Target, DNA polymerase III subunit chi from Gammaproteobacteria: MTRVDFYVVAAHGRGNRHVLACRVADKARRTGHRVVIHTPSPEEARHMDRLLWTFQDQSFVPHGLLGEADPACNPILIGDASQAIEEHDVLINLAMEVPTFFSRFQRLAECVDNEQAVREASRQRYRFYRDRGYPLEMHEIA

Starting design, a 65-residue minibinder: MTMKEAKELIEKHGLHQDLVKAMALIKDEREVAAALYKILRDAGVSELDSSQMTPLLVEQWREQQ

Modelled complex:
């Protein structure tokens, strides 16, 4: 049963959910996991692709776009994760809706910052997972 | 040369996936160093820059092993 983890920026924190997703993805990769970052549009996928390249100046984080990069060589893939039918390990959600395919993954990470619309949508997703009995944890980020 | 400077050259020459593939597929340190150097030189990266970048990339490869 998919384990759900929410990573939520503290109420007065200035953290950005996209940078948070980069950190979660890189940590999961470093611990031997495969990661798919689900984005709601090709434009957001390209933003995340660039951000993974630049968020840490001294690191080389192997990653690529779904449908372009070879999955065998890239432990982090970015795009429409509904199309990642061979991936079953870690899903990171950046969309506003519940990713309906999330149960194909062992773990789902929800990244939430203090943007009002993001917080409102994330409460609805939290209730969705809770009401259906998924294992669910909250991690507050300073 | 810093890793940030190396990454700027990698982006300028469009080499990210070529380097990712070499680092994923090659398991011997001498072989990966030669392959990384060749990828850089074949793309037109200068001899000096290629020789400075290669040990930085080998270090990243070591971390992936």
């Amino acid at each position: 049963m998919t384990r759900v983890d929410f990573y939520v920026v503290a109420a007065h924190g200035r953290g950005n959910r996209h940078v948070l997703a980069c950190r979660v993805a890189d940590k999961a990769r470093r611990t031997g996991h495969r990661v798919v970052i689900h984005t709601p549009s090709p434009e957001e996928a390209r933003h995340m692709d660039r951000l993974l390249w630049t968020f840490q100046d001294q690191s080389f984080v192997p990653h690529g776009l779904l449908g372009e990069a070879d999955p065998a060589c890239n432990p982090i893939l970015i795009g429409d994760a509904s199309q990642a039918i061979e991936e079953h390990d870690v899903l990171i959600n950046l969309a506003m809706e519940v990713p309906t395919f999330f149960s194909r993954f062992q773990r789902l990470a929800e990244c939430v910052d203090n943007e009002q619309a993001v917080r409102e949508a994330s409460r609805q997703r939290y209730r969705f997972y809770r009401d259906r009995g998924y294992p669910l944890e909250m991690h507050e980020i300073a | 040369m810093t890793m940030k400077e190396a990454k700027e050259l990698i982006e300028k020459h469009g080499l990210h996936q070529d380097l990712v593939k070499a680092m994923a597929l090659i398991k011997d340190e001498r072989e990966v160093a030669a392959a990384l150097y060749k990828i850089l030189r074949d793309a037109g990266v200068s001899e000096l820059d290629s020789s400075q970048m290669t040990p930085l990339l080998v270090e990243q490869w070591r971390e992936q092993q």

The site is mostly loop, running from Gln56 to Gly64 of the target and flanked by Trp53 on a helix and by Cys73 and Asn74 on another loop. The binder approaches it with helices 1, 2 and 4. All structures and binding changes described here are computational predictions, not experimental observations. Each variant is made from, and compared with, the best design so far, which I call the baseline.

The first variant, Val20Ala/Glu63Asp, is computed to be strongly unfavorable. Binder Val20, on helix 2, rests against target Phe60, Pro62 and Cys73, whereas alanine reaches only Phe60, and binder Leu57 loses its contact with that ring. On helix 4, Glu63 only grazes target Arg30, and aspartate makes no lasting contact. The shrunken hydrophobic contact looks the likelier cause.

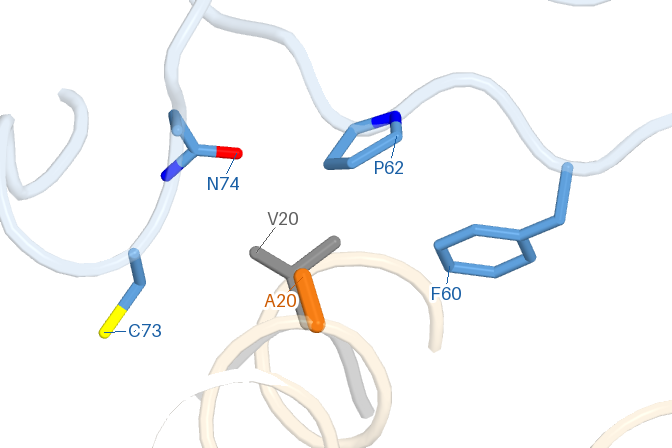
Val20Ala beside target Phe60, Pro62, Cys73 and Asn74, with the old side chain gray, the new one orange and target residues blue. These views use one predicted model apiece and draw its polar contacts as dashes; the text goes by what most predictions agree on, which may be fewer bonds.

With Glu63Asp alone, predicted affinity is essentially unchanged. The faint contact with target Arg30 appears dispensable, which points to Val20Ala as the source of the previous loss.

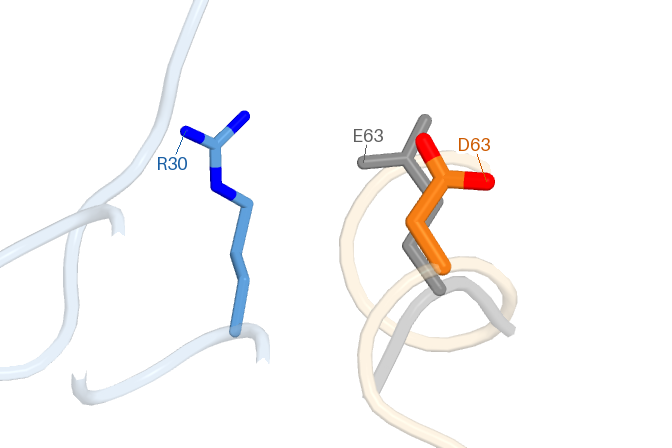
Glu63Asp with target Arg30.

Lys7Leu/Leu57Ala decreases predicted affinity sharply, and no reliable bound structure emerges. In the baseline, Lys7 on helix 1 hydrogen-bonds to the backbone of target Trp53, Gln56, Asp57 and Ser59, while Leu57 on helix 4 lies against target Phe60. A lysine ammonium group suits a cluster of backbone carbonyls, and leucine has no side-chain donor to offer them. Alanine also removes hydrophobic surface at 57, so either mutation could be responsible.

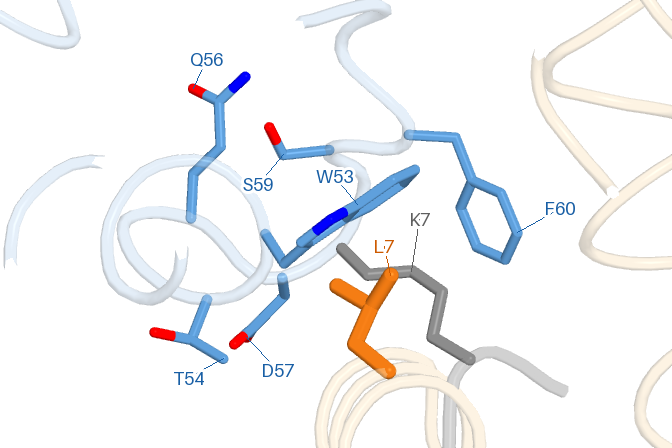
Lys7Leu among target Trp53, Thr54, Gln56, Asp57, Ser59 and Phe60.

For Lys4Gln/Leu25Lys, the computed effect is unfavorable. Glutamine at 4 on helix 1 still touches target Asp57, but no longer puts a positive charge beside it. Lysine at 25 on helix 2 only brushes target Cys73, where leucine sat against it, and binder Met3 loses target Phe60. Weaker electrostatics and poorer packing are both plausible explanations.

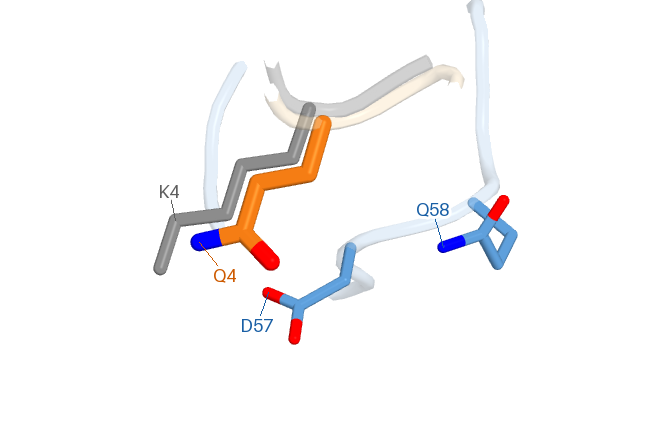
Lys4Gln next to target Asp57 and Gln58.

Gln60Trp brings a large decrease in predicted affinity. Binder Gln60, on helix 4, lies against target Phe60 and hydrogen-bonds to its backbone. Tryptophan keeps both interactions and adds target Pro62, and binder Gln64 gains a hydrogen bond to target Arg29, although binder His16 loses Phe60. These contacts do not readily explain so large a drop. The bulky ring may disturb how the helices settle around the loop.

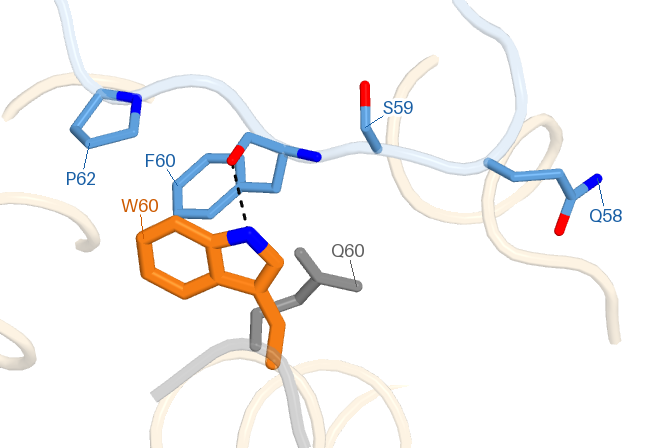
Gln60Trp with target Gln58, Ser59, Phe60 and Pro62.

Gln17Gly/Met23His, both on helix 2, is computed to be highly unfavorable, leaving the binder's placement uncertain. Gln17 normally hydrogen-bonds to the target's His63 backbone and to Asn74, and Met23 leans on target Phe60. Glycine removes the amide and tends to destabilize helices, while histidine is more polar and less adaptable than methionine. Their effects cannot be separated here.

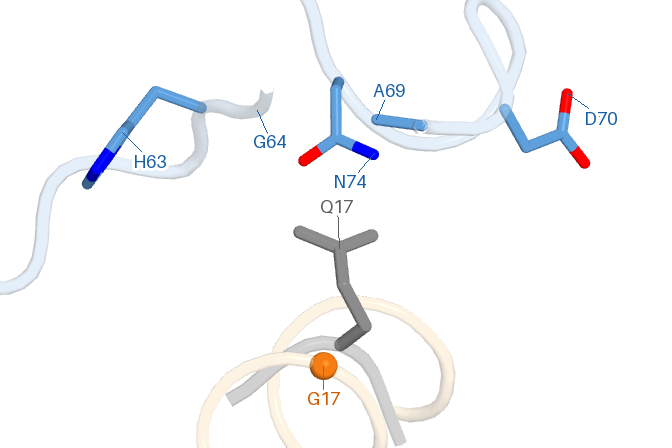
Gln17Gly near target His63, Gly64, Ala69, Asp70 and Asn74.

Predicted affinity decreases steeply with Lys7Glu/Glu11Leu, which yields no trustworthy complex. Glutamate puts a negative charge where Lys7 donated hydrogen bonds to the target backbone, probably a poor match for carbonyl oxygens and nearby Asp57. Leucine at 11, also on helix 1, cannot form the salt bridge that Glu11 made with target Arg50, and this may contribute.

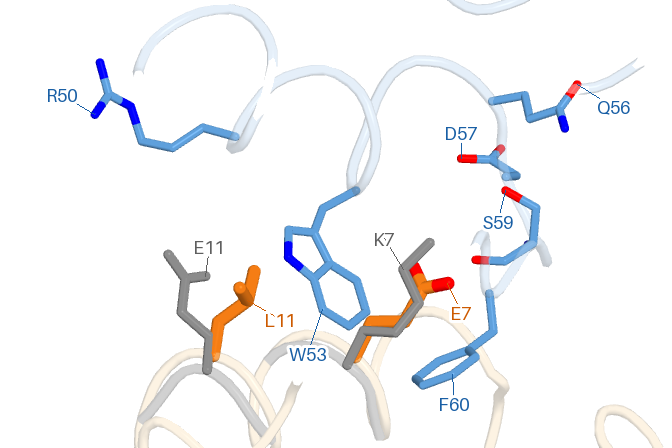
Lys7Glu and Glu11Leu with target Arg50, Trp53, Gln56, Asp57, Ser59 and Phe60.

The computed effect of Val20Leu/Ala24Gln is very unfavorable. Leucine keeps target Phe60 and Pro62 but misses Cys73, despite being larger than valine. Glutamine, one turn along helix 2, still touches Cys73, now with a long polar side chain in place of a methyl group. Leucine may be the wrong shape, or glutamine may crowd the contact.

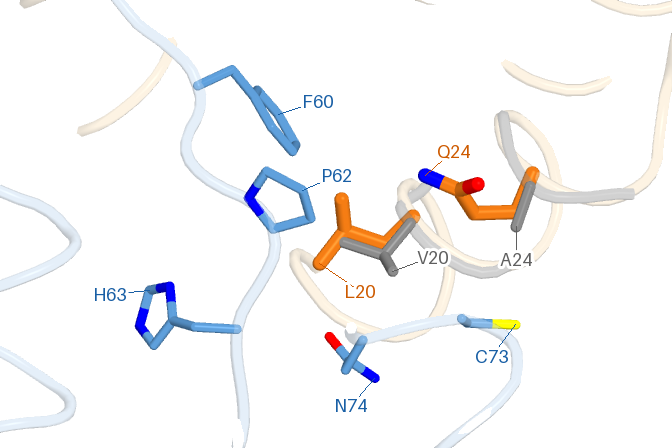
Val20Leu and Ala24Gln facing target Phe60, Pro62, His63, Cys73 and Asn74.

Val20Ile increases predicted affinity and becomes the baseline. Isoleucine retains target Phe60, Pro62 and Cys73 and also reaches Trp53. Binder His16 gains a hydrogen bond to Trp53, while Lys7 and Ile10 stop packing against it and Met3 loses Phe60. Keeping valine's beta branch while adding one carbon seems to fill this hydrophobic patch well, consistent with the fewer contacts made by alanine and leucine.

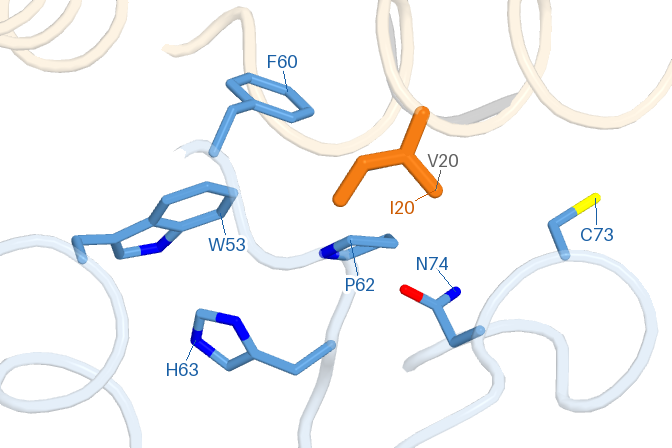
Val20Ile with target Trp53, Phe60, Pro62, His63, Cys73 and Asn74.

Leu19Met/Gln60Phe is computed to be heavily unfavorable. Position 19 on helix 2 only skims target Phe60 with either side chain. The binder's new phenylalanine touches target Phe60 and Pro62 but gives up glutamine's hydrogen bonds to the backbone of target Gln58 and Phe60. Leu19Met may play a part, but alongside the tryptophan result this suggests that binder position 60 accommodates aromatic rings poorly.

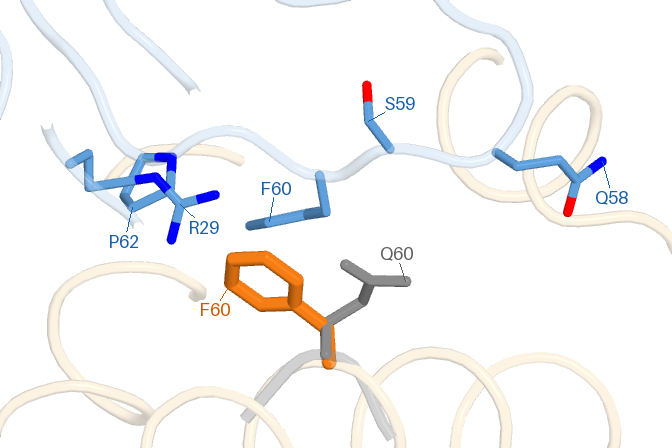
Gln60Phe with target Arg29, Gln58, Ser59, Phe60 and Pro62.

Leu48Glu is computed to be about neutral, so the baseline stays. Neither side chain at this helix 4 position engages the target. Binder Gln60 loses its hydrogen bond to the target Phe60 backbone, apparently at little cost.

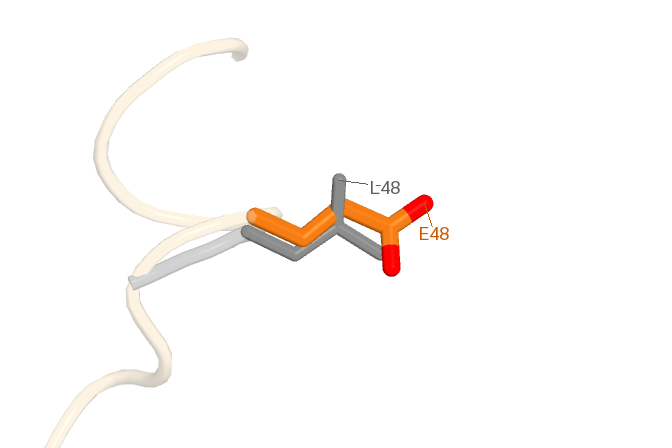
Leu48Glu, with no target residue close enough to be drawn.

A large decrease in predicted affinity follows Leu19Lys/Met23Tyr, and the bound arrangement becomes unreliable. In the baseline, Leu19 is at the fringe of target Phe60 and Met23 sits against it. A charge at 19 could upset the binder's own packing, and tyrosine may be too bulky and rigid at 23. With no dependable structure, both remain guesses.

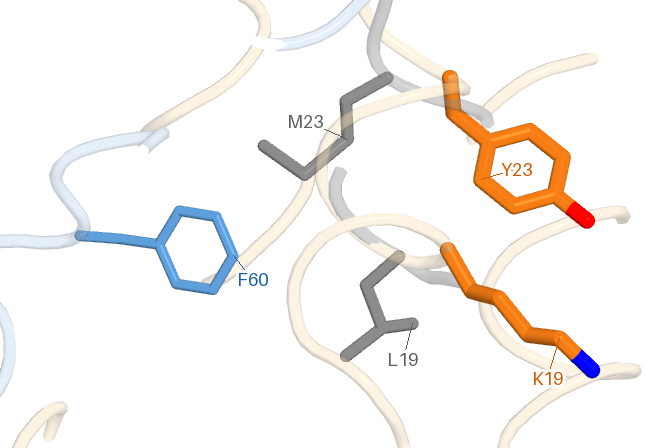
Met23Tyr and Leu19Lys near target Phe60, with the variant superimposed on the earlier design's pose.

His16Phe/Val45Ile is computed to be favorable, and both mutations are carried forward. On helix 2, His16 touched and hydrogen-bonded to target Trp53. Phenylalanine gives up that bond but contacts both Trp53 and Phe60, and a nonpolar ring plausibly suits these two aromatics. Position 45, in a binder loop, stays clear of the target, though an indirect contribution cannot be excluded. Binder Gln60 again loses its hydrogen bond to the target Phe60 backbone.

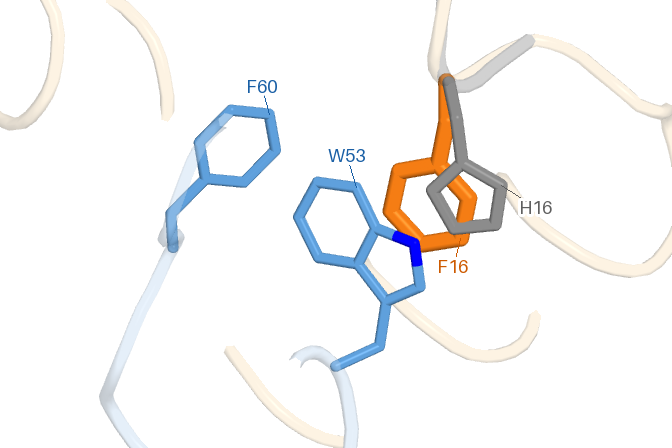
His16Phe with target Trp53 and Phe60.

Predicted affinity hardly moves with Arg30Lys, which is not kept. This swap on binder helix 3 preserves the positive charge, and neither residue makes sustained contact with the target.

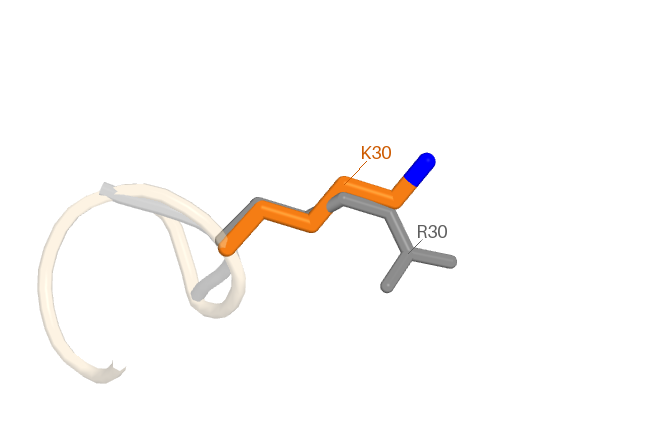
Arg30Lys, with no target residue near enough to show.

With Tyr37Glu/Pro55Gly, predicted affinity increases, giving a new baseline. Neither position 37 on helix 3 nor 55 on helix 4 contacts the target steadily, before or after. The one addition is binder Lys7 resting against target Phe60, so the contacts explain little. Removing a helical proline might let the fold adjust, but neither mutation is tested alone.

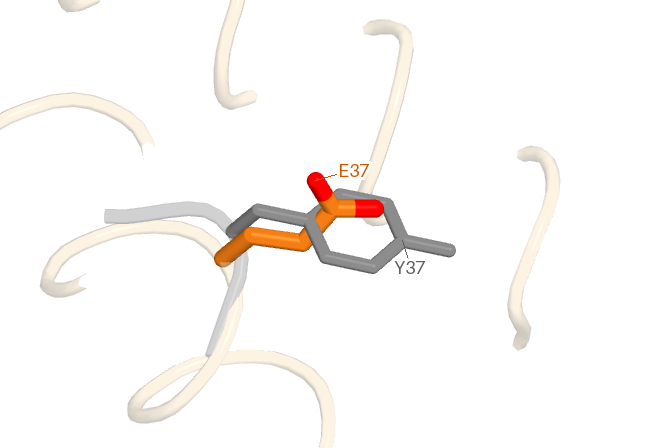
Tyr37Glu, with no target residue within drawing range.

Lys7Tyr/Ala24Gly is computed to be markedly unfavorable. Tyrosine still lies against target Trp53 and Phe60, but of lysine's four backbone partners it keeps only Ser59. Glycine at 24 loses target Cys73. Binder Lys4 also lets go of target Asp57, and Phe16 of target Phe60. Binder Gln60 gains hydrogen bonds to the backbone of target Gln58 and Phe60, evidently too little to compensate. The thinned lysine network is a likely factor, though glycine may share responsibility.

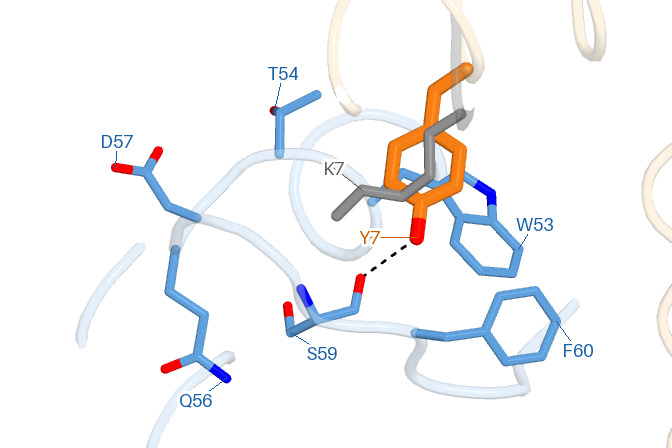
Lys7Tyr among target Trp53, Thr54, Gln56, Asp57, Ser59 and Phe60.

The best design overall therefore carries His16Phe/Val20Ile/Tyr37Glu/Val45Ile/Pro55Gly. Its predicted affinity is much higher than that of the start, and its interface is modelled with confidence.

Final sequence: MTMKEAKELIEKHGLFQDLIKAMALIKDEREVAAALEKILRDAGISELDSSQMTGLLVEQWREQQ

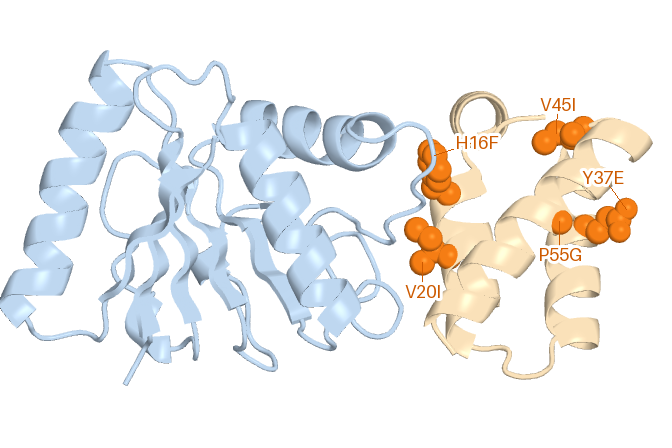
The whole final complex, with the target pale blue, the binder pale orange and side chains that differ from the start as orange spheres.

For this target, the predictions favor a closely fitted hydrophobic surface around its Phe60, extending to Trp53, Pro62 and Cys73. Binder Ile20 touches all four and is the only improvement traced to a single mutation. An aromatic at binder 16 spans Trp53 and Phe60, aliphatic Met3, Met23 and Leu57 also meet Phe60, and Lys21, small Ala24 and Leu25 cover Cys73.

Around that patch, the predictions favor polar groups that meet the target's backbone: lysine at binder 7 for the Trp53 to Ser59 stretch, Lys4 beside Asp57, and glutamine at 17 for His63 and Asn74. Evidence for these, and for positions 23, 24, 25 and 57, comes from paired mutations, so their individual weights are uncertain.

The computed results argue against replacing Lys7, shrinking position 20, putting rings at 23 or 60, or introducing glycine on the contacting face of helix 2. Glutamine remains the preferred residue at binder 60 among those tried, even though its hydrogen bonds come and go. The swaps at binder 30, 48 and 63 make little predicted difference, while changes away from the interface can still help in ways the contacts do not reveal.